The binder covers a surface of the target, a Bacillota polymerase beta nucleotidyltransferase domain-containing protein, where exposed aromatic and aliphatic side chains on helices lie beside acidic strands and loops. The starting design is a 65-residue minibinder that lays two helices across it. Every structure here is computed, and all statements about binding are inferred from those structures without any measurement.

Target sequence: MNVNMEKTIVSFLKEKLSSSLIYLFGSTVKGTVHNGSDIDIAFLSEKKLDTYDLFMMAQELAEKLEREVDLIDLSQASTVFQAQIIQTGKVIYCNNETEKAQFEMKTLKMYAKLNEDRSEILLNIEGSGSIYEK

Starting design: MSREELREEYEELKENLKGAIKGRDRYLKKAAKDPEVYGYPANFYIELAEEMSKKLKELEEKLNQ

Changes are always to the binder. Each mutant is built on and compared with the baseline, the best design so far, which stays in place unless a mutant improves on it.

The first mutant is Asn16→Phe, at a first-helix position touching target Phe55 and Met56. Taken alone, it may well bind far less tightly than the baseline. No reliable bound arrangement emerges, perhaps because the ring crowds those target side chains.

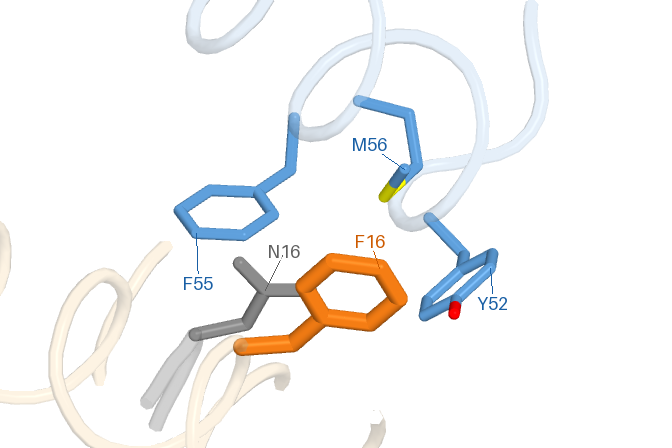
Asn16→Phe beside target Tyr52, Phe55 and Met56, with the old side chain gray, the new one orange and target residues blue. These views use one predicted model apiece and draw its polar contacts as dashes; the discussion ignores those that don't recur across predictions.

Leu13→Ile/Glu36→Asp/Pro41→Glu/Tyr45→Glu alters both helices. Leu13 touches target Tyr52, Glu36 meets target Val80 and Arg118, Pro41 rests on target Phe81, and Tyr45 contacts target Phe55 while hydrogen-bonding to Asp70. What the set does, in the prediction, is sharply reduce binding. Its placement is uncertain; new carboxylates facing aromatic rings and an aspartate are plausible culprits.

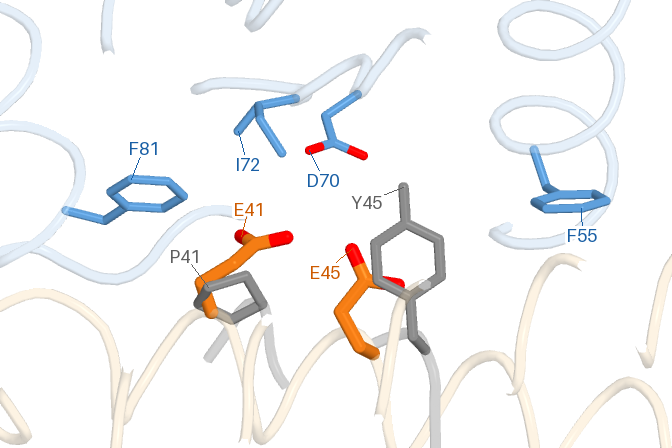
Tyr45→Glu and Pro41→Glu near target Phe55, Asp70, Ile72 and Phe81.

Asn16→Thr/Arg26→Ile/Leu48→Met revisits position 16, removes Arg26's salt bridges to target Asp38, Asp40 and Asp70, and replaces a second-helix leucine lying against target Thr51, Tyr52 and Phe55. One would expect much weaker binding than the baseline's. The model cannot settle on a complex, and the lost charge may contribute.

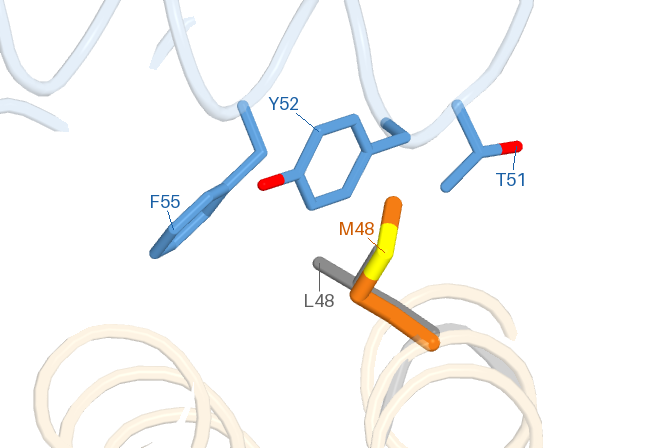
Leu48→Met overlaid on the baseline pose, with target Thr51, Tyr52 and Phe55.

Leu13→Met/Asn16→Val/Phe44→Tyr changes residues touching target Tyr52, Phe55 and Met56, and, for Phe44, target Thr51 and Leu54. It produces no appreciable net change in predicted binding. Met13 keeps target Tyr52, Val16 meets target Tyr52 and Phe55, and Tyr44 hydrogen-bonds to the target Thr51 backbone. Lost binder contacts with target Val80 and Phe81 may offset the additions.

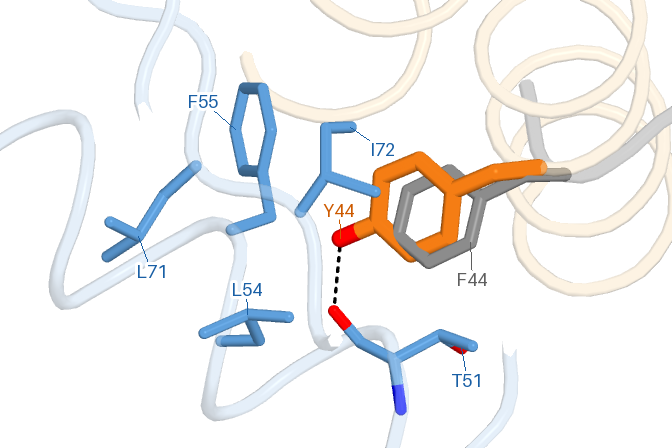
Phe44→Tyr among target Thr51, Leu54, Phe55, Leu71 and Ile72.

Asn16→Ala/Val37→Pro/Leu48→Ala trims both residues flanking target Phe55 and replaces a valine touching target Val80 and Gln84. This mutant may well bind less tightly, by the model's estimate. It has no dependable pose, so lost packing cannot be separated from proline's effect on the backbone.

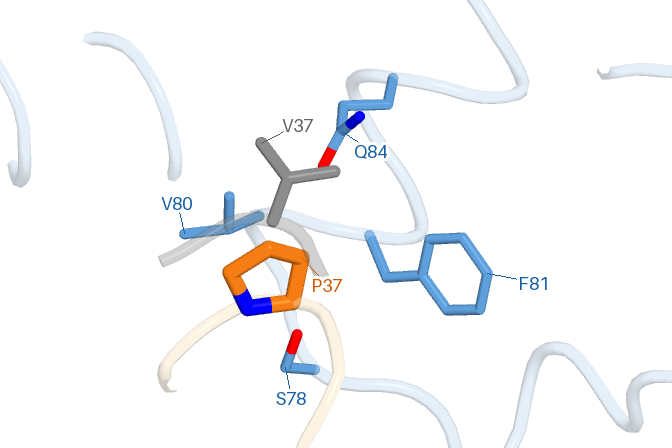
Val37→Pro near target Ser78, Val80, Phe81 and Gln84.

Asn16→Asp/Glu36→Leu/Leu48→Trp puts charge and bulk near target Phe55 and removes the glutamate paired with target Arg118. The computed effect is a steep drop in binding. No convincing complex forms; tryptophan may be too large for the leucine's space, though it is not tested alone.

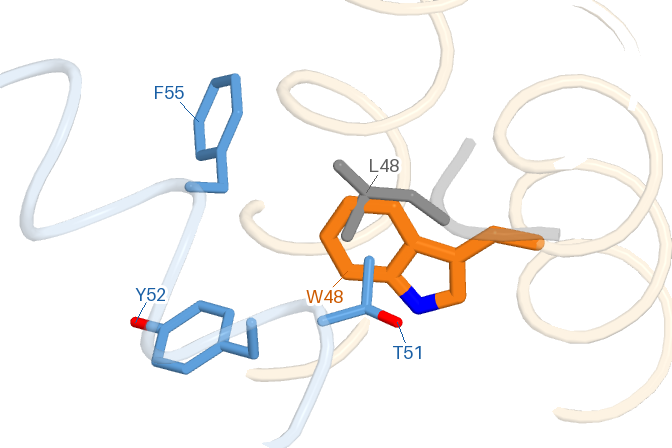
Leu48→Trp beside target Thr51, Tyr52 and Phe55.

Tyr38→Leu/Tyr45→Glu/Leu48→Phe replaces Tyr38, which leans on target Phe81, and the second helix's Tyr45 and Leu48, both against target Phe55. One would expect it to bind far more weakly. The pose is again unresolved, and Glu45 could be repelled by target Asp70.

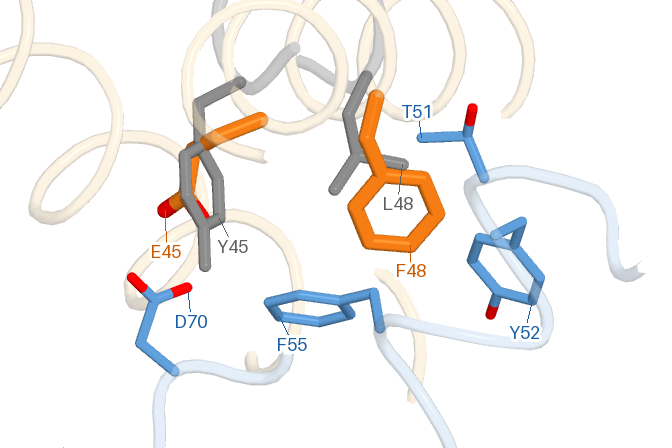
Leu48→Phe and Tyr45→Glu overlaid on the baseline pose, with target Thr51, Tyr52, Phe55 and Asp70.

Arg26→His changes only the arginine bridging target Asp38, Asp40 and Asp70. Introduced into the baseline, it produces a large predicted loss in binding. The binder has no trustworthy placement, probably because histidine, shorter and mostly neutral, cannot satisfy this acidic cluster.

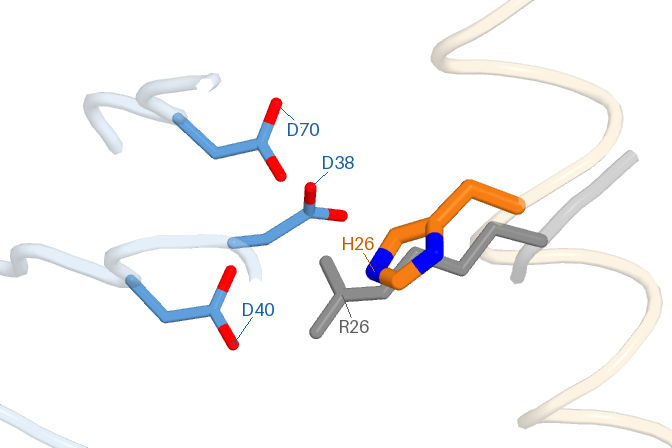
Arg26→His facing target Asp38, Asp40 and Asp70.

Asn16→Pro/Glu51→Ala replaces the asparagine on target Phe55 and Met56 and a glutamate with no lasting target contact. The pair may well bind more tightly, according to the prediction, and becomes the baseline. Pro16 touches only target Met56, and Ala51 has no steady partner. The contacts do not explain the gain, and neither change can claim it alone.

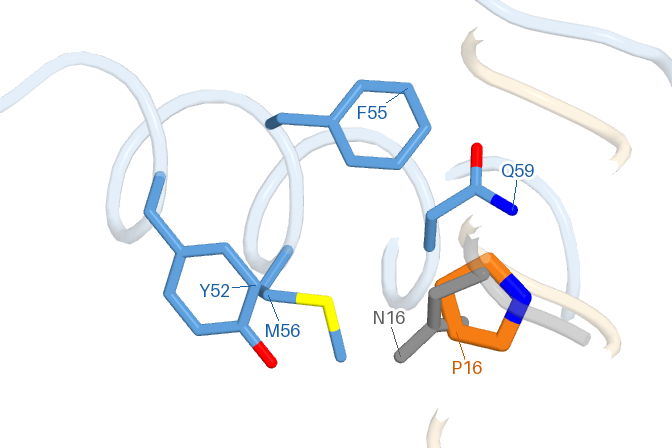
Asn16→Pro near target Tyr52, Phe55, Met56 and Gln59.

Pro16→Tyr/Glu36→Leu exchanges residues now resting on target Met56 and Val80, respectively. What this does is reduce modelled binding. Tyr16 reaches target Phe55, Met56 and Gln59, but Leu36 only grazes target Val80 and Arg118, and Arg26 packs less against target Asp38. As with phenylalanine, a ring at 16 may be too bulky.

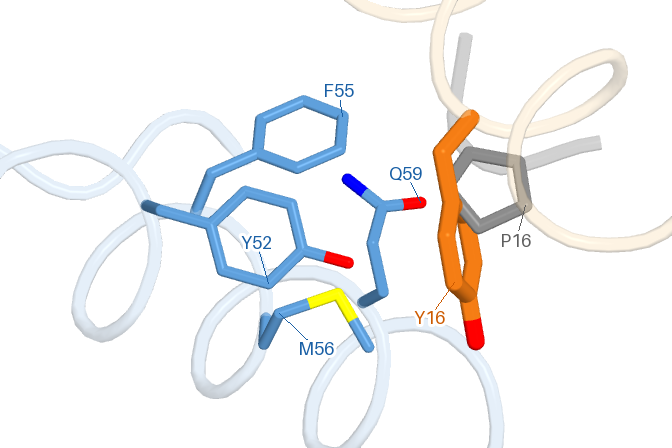
Pro16→Tyr near target Tyr52, Phe55, Met56 and Gln59.

Leu48→Ile reshapes the side chain against target Thr51, Tyr52 and Phe55. One would expect this mutant to bind far more tightly, and it is carried forward. Ile48 keeps the same partners, while Tyr38 gains a hydrogen bond to target Gln84 and Leu13 leaves target Tyr52. Less bulk at the side chain's tip may let the helices seat better.

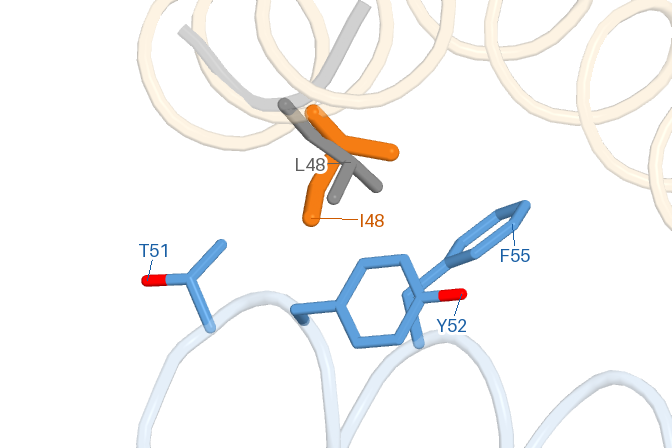
Leu48→Ile against target Thr51, Tyr52 and Phe55.

Leu6→Lys alters a first-helix residue with no steady target contact. It produces a large loss in computed binding. Lys6 also stays clear of the target, yet the second helix's contacts shift: Val37 trades target Gln84 for Phe81, which Tyr40 loses. The leucine may help hold the binder's own helices together.

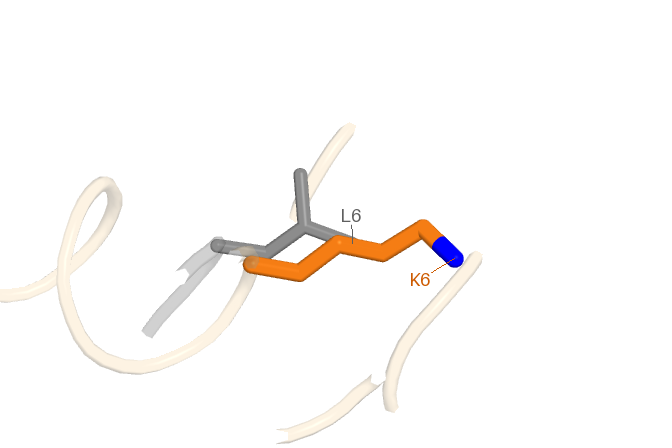
Leu6→Lys, with no target residue close enough to draw.

Lys22→Arg/Ile48→Ala/Met52→Ile changes a lysine that skims target Glu68 and two residues lying on target Tyr52 and Phe55. This mutant may well bind more tightly in the model and becomes the baseline. Arg22 forms a salt bridge with target Glu68, Ala48 keeps target Phe55, and Ile52 keeps both rings. Ala51 now reaches target Tyr52 and Glu47 hydrogen-bonds to target Thr51, suggesting a closer approach. Ala48 earlier accompanied a loss, so its value may depend on the other changes.

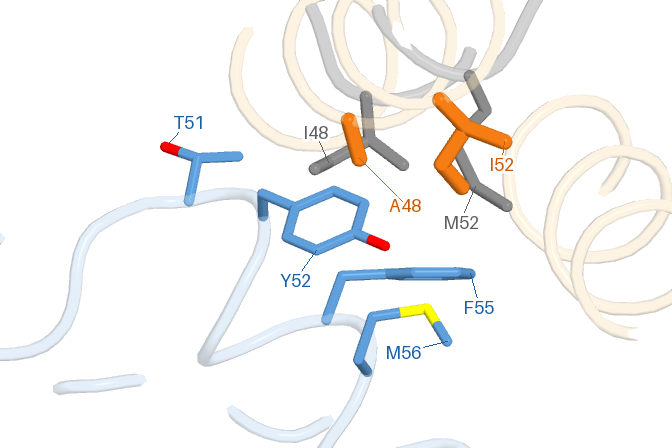
Ile48→Ala and Met52→Ile beside target Thr51, Tyr52, Phe55 and Met56.

Tyr27→Gln/Ala48→Pro/Ala51→Glu replaces a tyrosine hydrogen-bonded to target Asp70 and the alanines on target Phe55 and Tyr52. Its predicted effect is to reduce binding severely. No credible pose remains; a mid-helix proline could distort the binding face, and the ring at 27 is gone too.

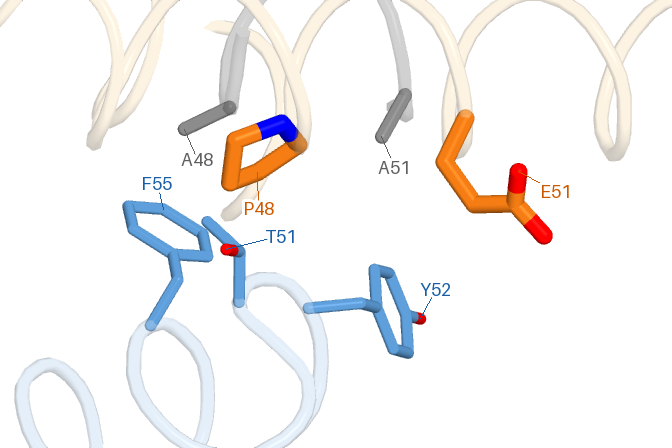
Ala48→Pro and Ala51→Glu near target Thr51, Tyr52 and Phe55.

Tyr27→Asn/Phe44→Tyr changes that same partner of target Asp70 and the ring touching target Thr51, Leu54 and Phe55. One would expect much weaker binding. Asn27 keeps the hydrogen bond but loses the packing. Tyr44 adds target Ile72 and a hydrogen bond to the target Phe55 backbone, while Glu47 loses its bond to target Thr51. Since Tyr44 appeared in a neutral mutant, the missing ring at 27 is the likelier cause.

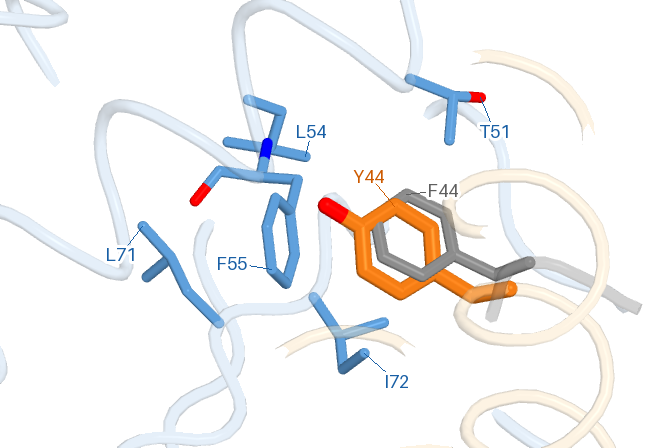
Phe44→Tyr with target Thr51, Leu54, Phe55, Leu71 and Ile72.

Leu13→Gln/Tyr38→Glu/Tyr45→Phe/Ala48→Pro alters contacts with target Met56, Phe81 and Phe55 and removes the hydroxyls bonded to target Gln84 and Asp70. It produces a heavy predicted loss in binding. The complex is poorly defined, and proline at 48 is only one of several suspects.

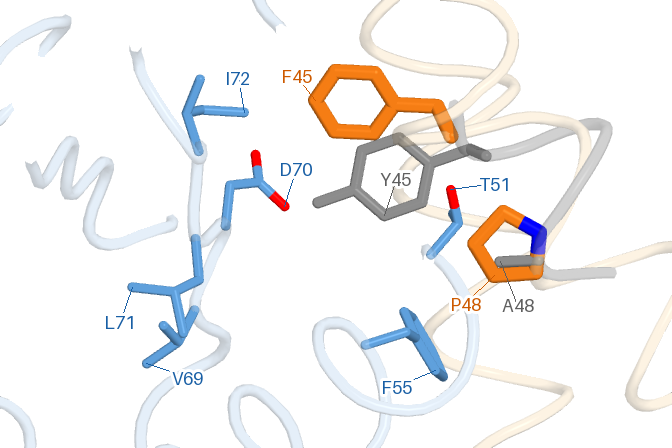
Tyr45→Phe and Ala48→Pro near target Thr51, Phe55, Asp70 and Ile72.

Gly19→Asn/Glu36→Leu/Glu47→Asp replaces a glycine brushing target Phe55 and the glutamates paired with target Arg118 and Thr51. It may well bind about as tightly as the baseline, on the model's evidence, and is not kept. Asn19 hydrogen-bonds to target Gln59, perhaps compensating for Leu36 and Asp47, which make only marginal contact.

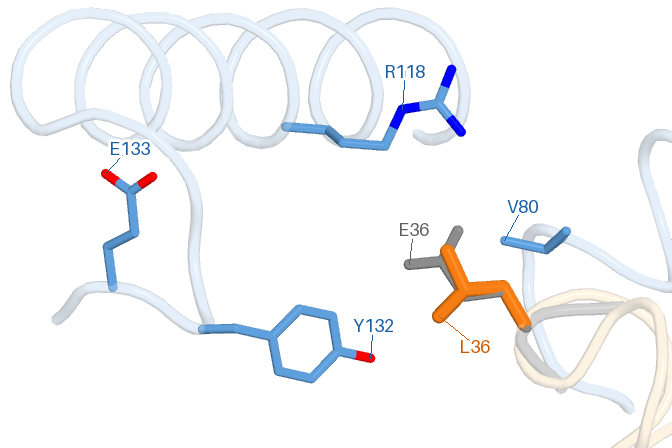
Glu36→Leu near target Val80, Arg118, Tyr132 and Glu133.

Arg26→Ile removes the arginine now paired with target Asp38. What it does, basically, is reduce predicted binding. Ile26 finds no steady partner, while Arg22 picks up target Asp38, which may cushion the loss of charge.

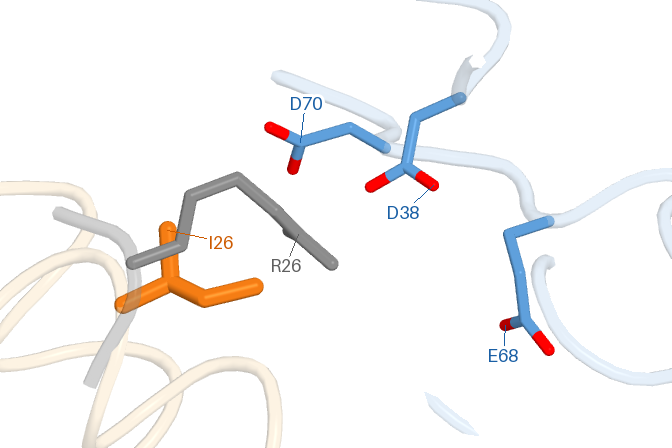
Arg26→Ile facing target Asp38, Glu68 and Asp70.

Ser2→Thr/Gly19→Ala/Gly23→Ala/Tyr27→Trp changes Ser2 and Gly23, neither in steady contact, the glycine near target Phe55, and the tyrosine on target Asp70. One would expect tighter binding, and the mutant becomes the baseline. Trp27 keeps the hydrogen bond and packing with target Asp70 and adds target Phe81. Ala19 lightly touches target Phe55 and Gln59, Ala23 grazes target Asp70, and Thr2 stays clear. The larger ring and helix-favoring alanines could both contribute.

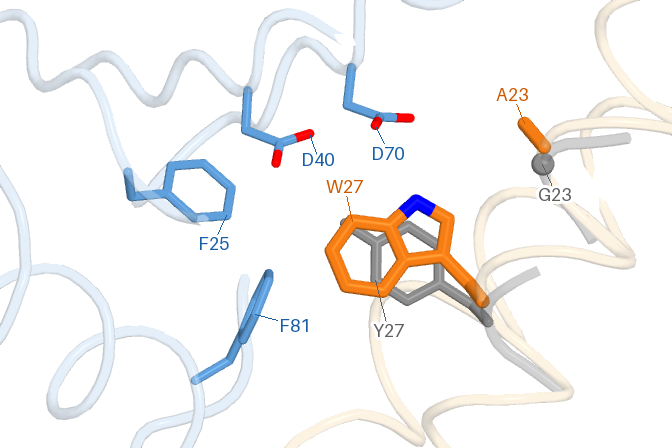
Tyr27→Trp and Gly23→Ala near target Phe25, Asp40, Asp70 and Phe81.

That mutant is the best design overall, with a confidently modelled interface and far stronger predicted binding than the start. It carries Ser2→Thr/Asn16→Pro/Gly19→Ala/Lys22→Arg/Gly23→Ala/Tyr27→Trp/Leu48→Ala/Glu51→Ala/Met52→Ile.

Final design: MTREELREEYEELKEPLKAAIRARDRWLKKAAKDPEVYGYPANFYIEAAEAISKKLKELEEKLNQ

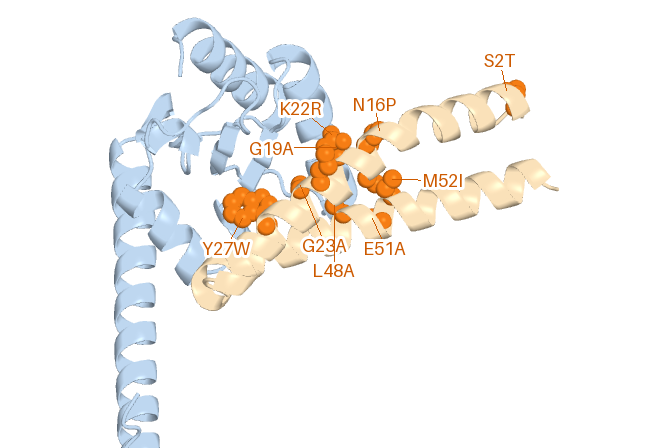
The final complex, with the target pale blue, the binder pale orange and side chains that differ from the start as orange spheres.

The predictions favor compact nonpolar side chains over target Tyr52, Phe55 and Met56, supplied by binder Pro16, Ala20, Ala48, Ala51 and Ile52, with Phe44 covering target Thr51 and Leu54. Target Asp38, Glu68 and Asp70 call for long, positive side chains, with Arg26 best supported and Arg22 assisting. Target Asp70 also appears to suit aromatic hydrogen-bond donors, here binder Trp27 and Tyr45. Target Phe81 is enclosed by binder Trp27, Tyr38, Tyr40 and Pro41, whereas the salt bridge from binder Glu36 to target Arg118 seems more expendable.

The predictions argue against an aromatic ring at binder position 16, losing the arginine at 26, and lysine in place of Leu6. On weaker evidence, from combined changes only, they also disfavor small polar residues at 27, glutamate at 41 or 45, and aromatics or proline at 48.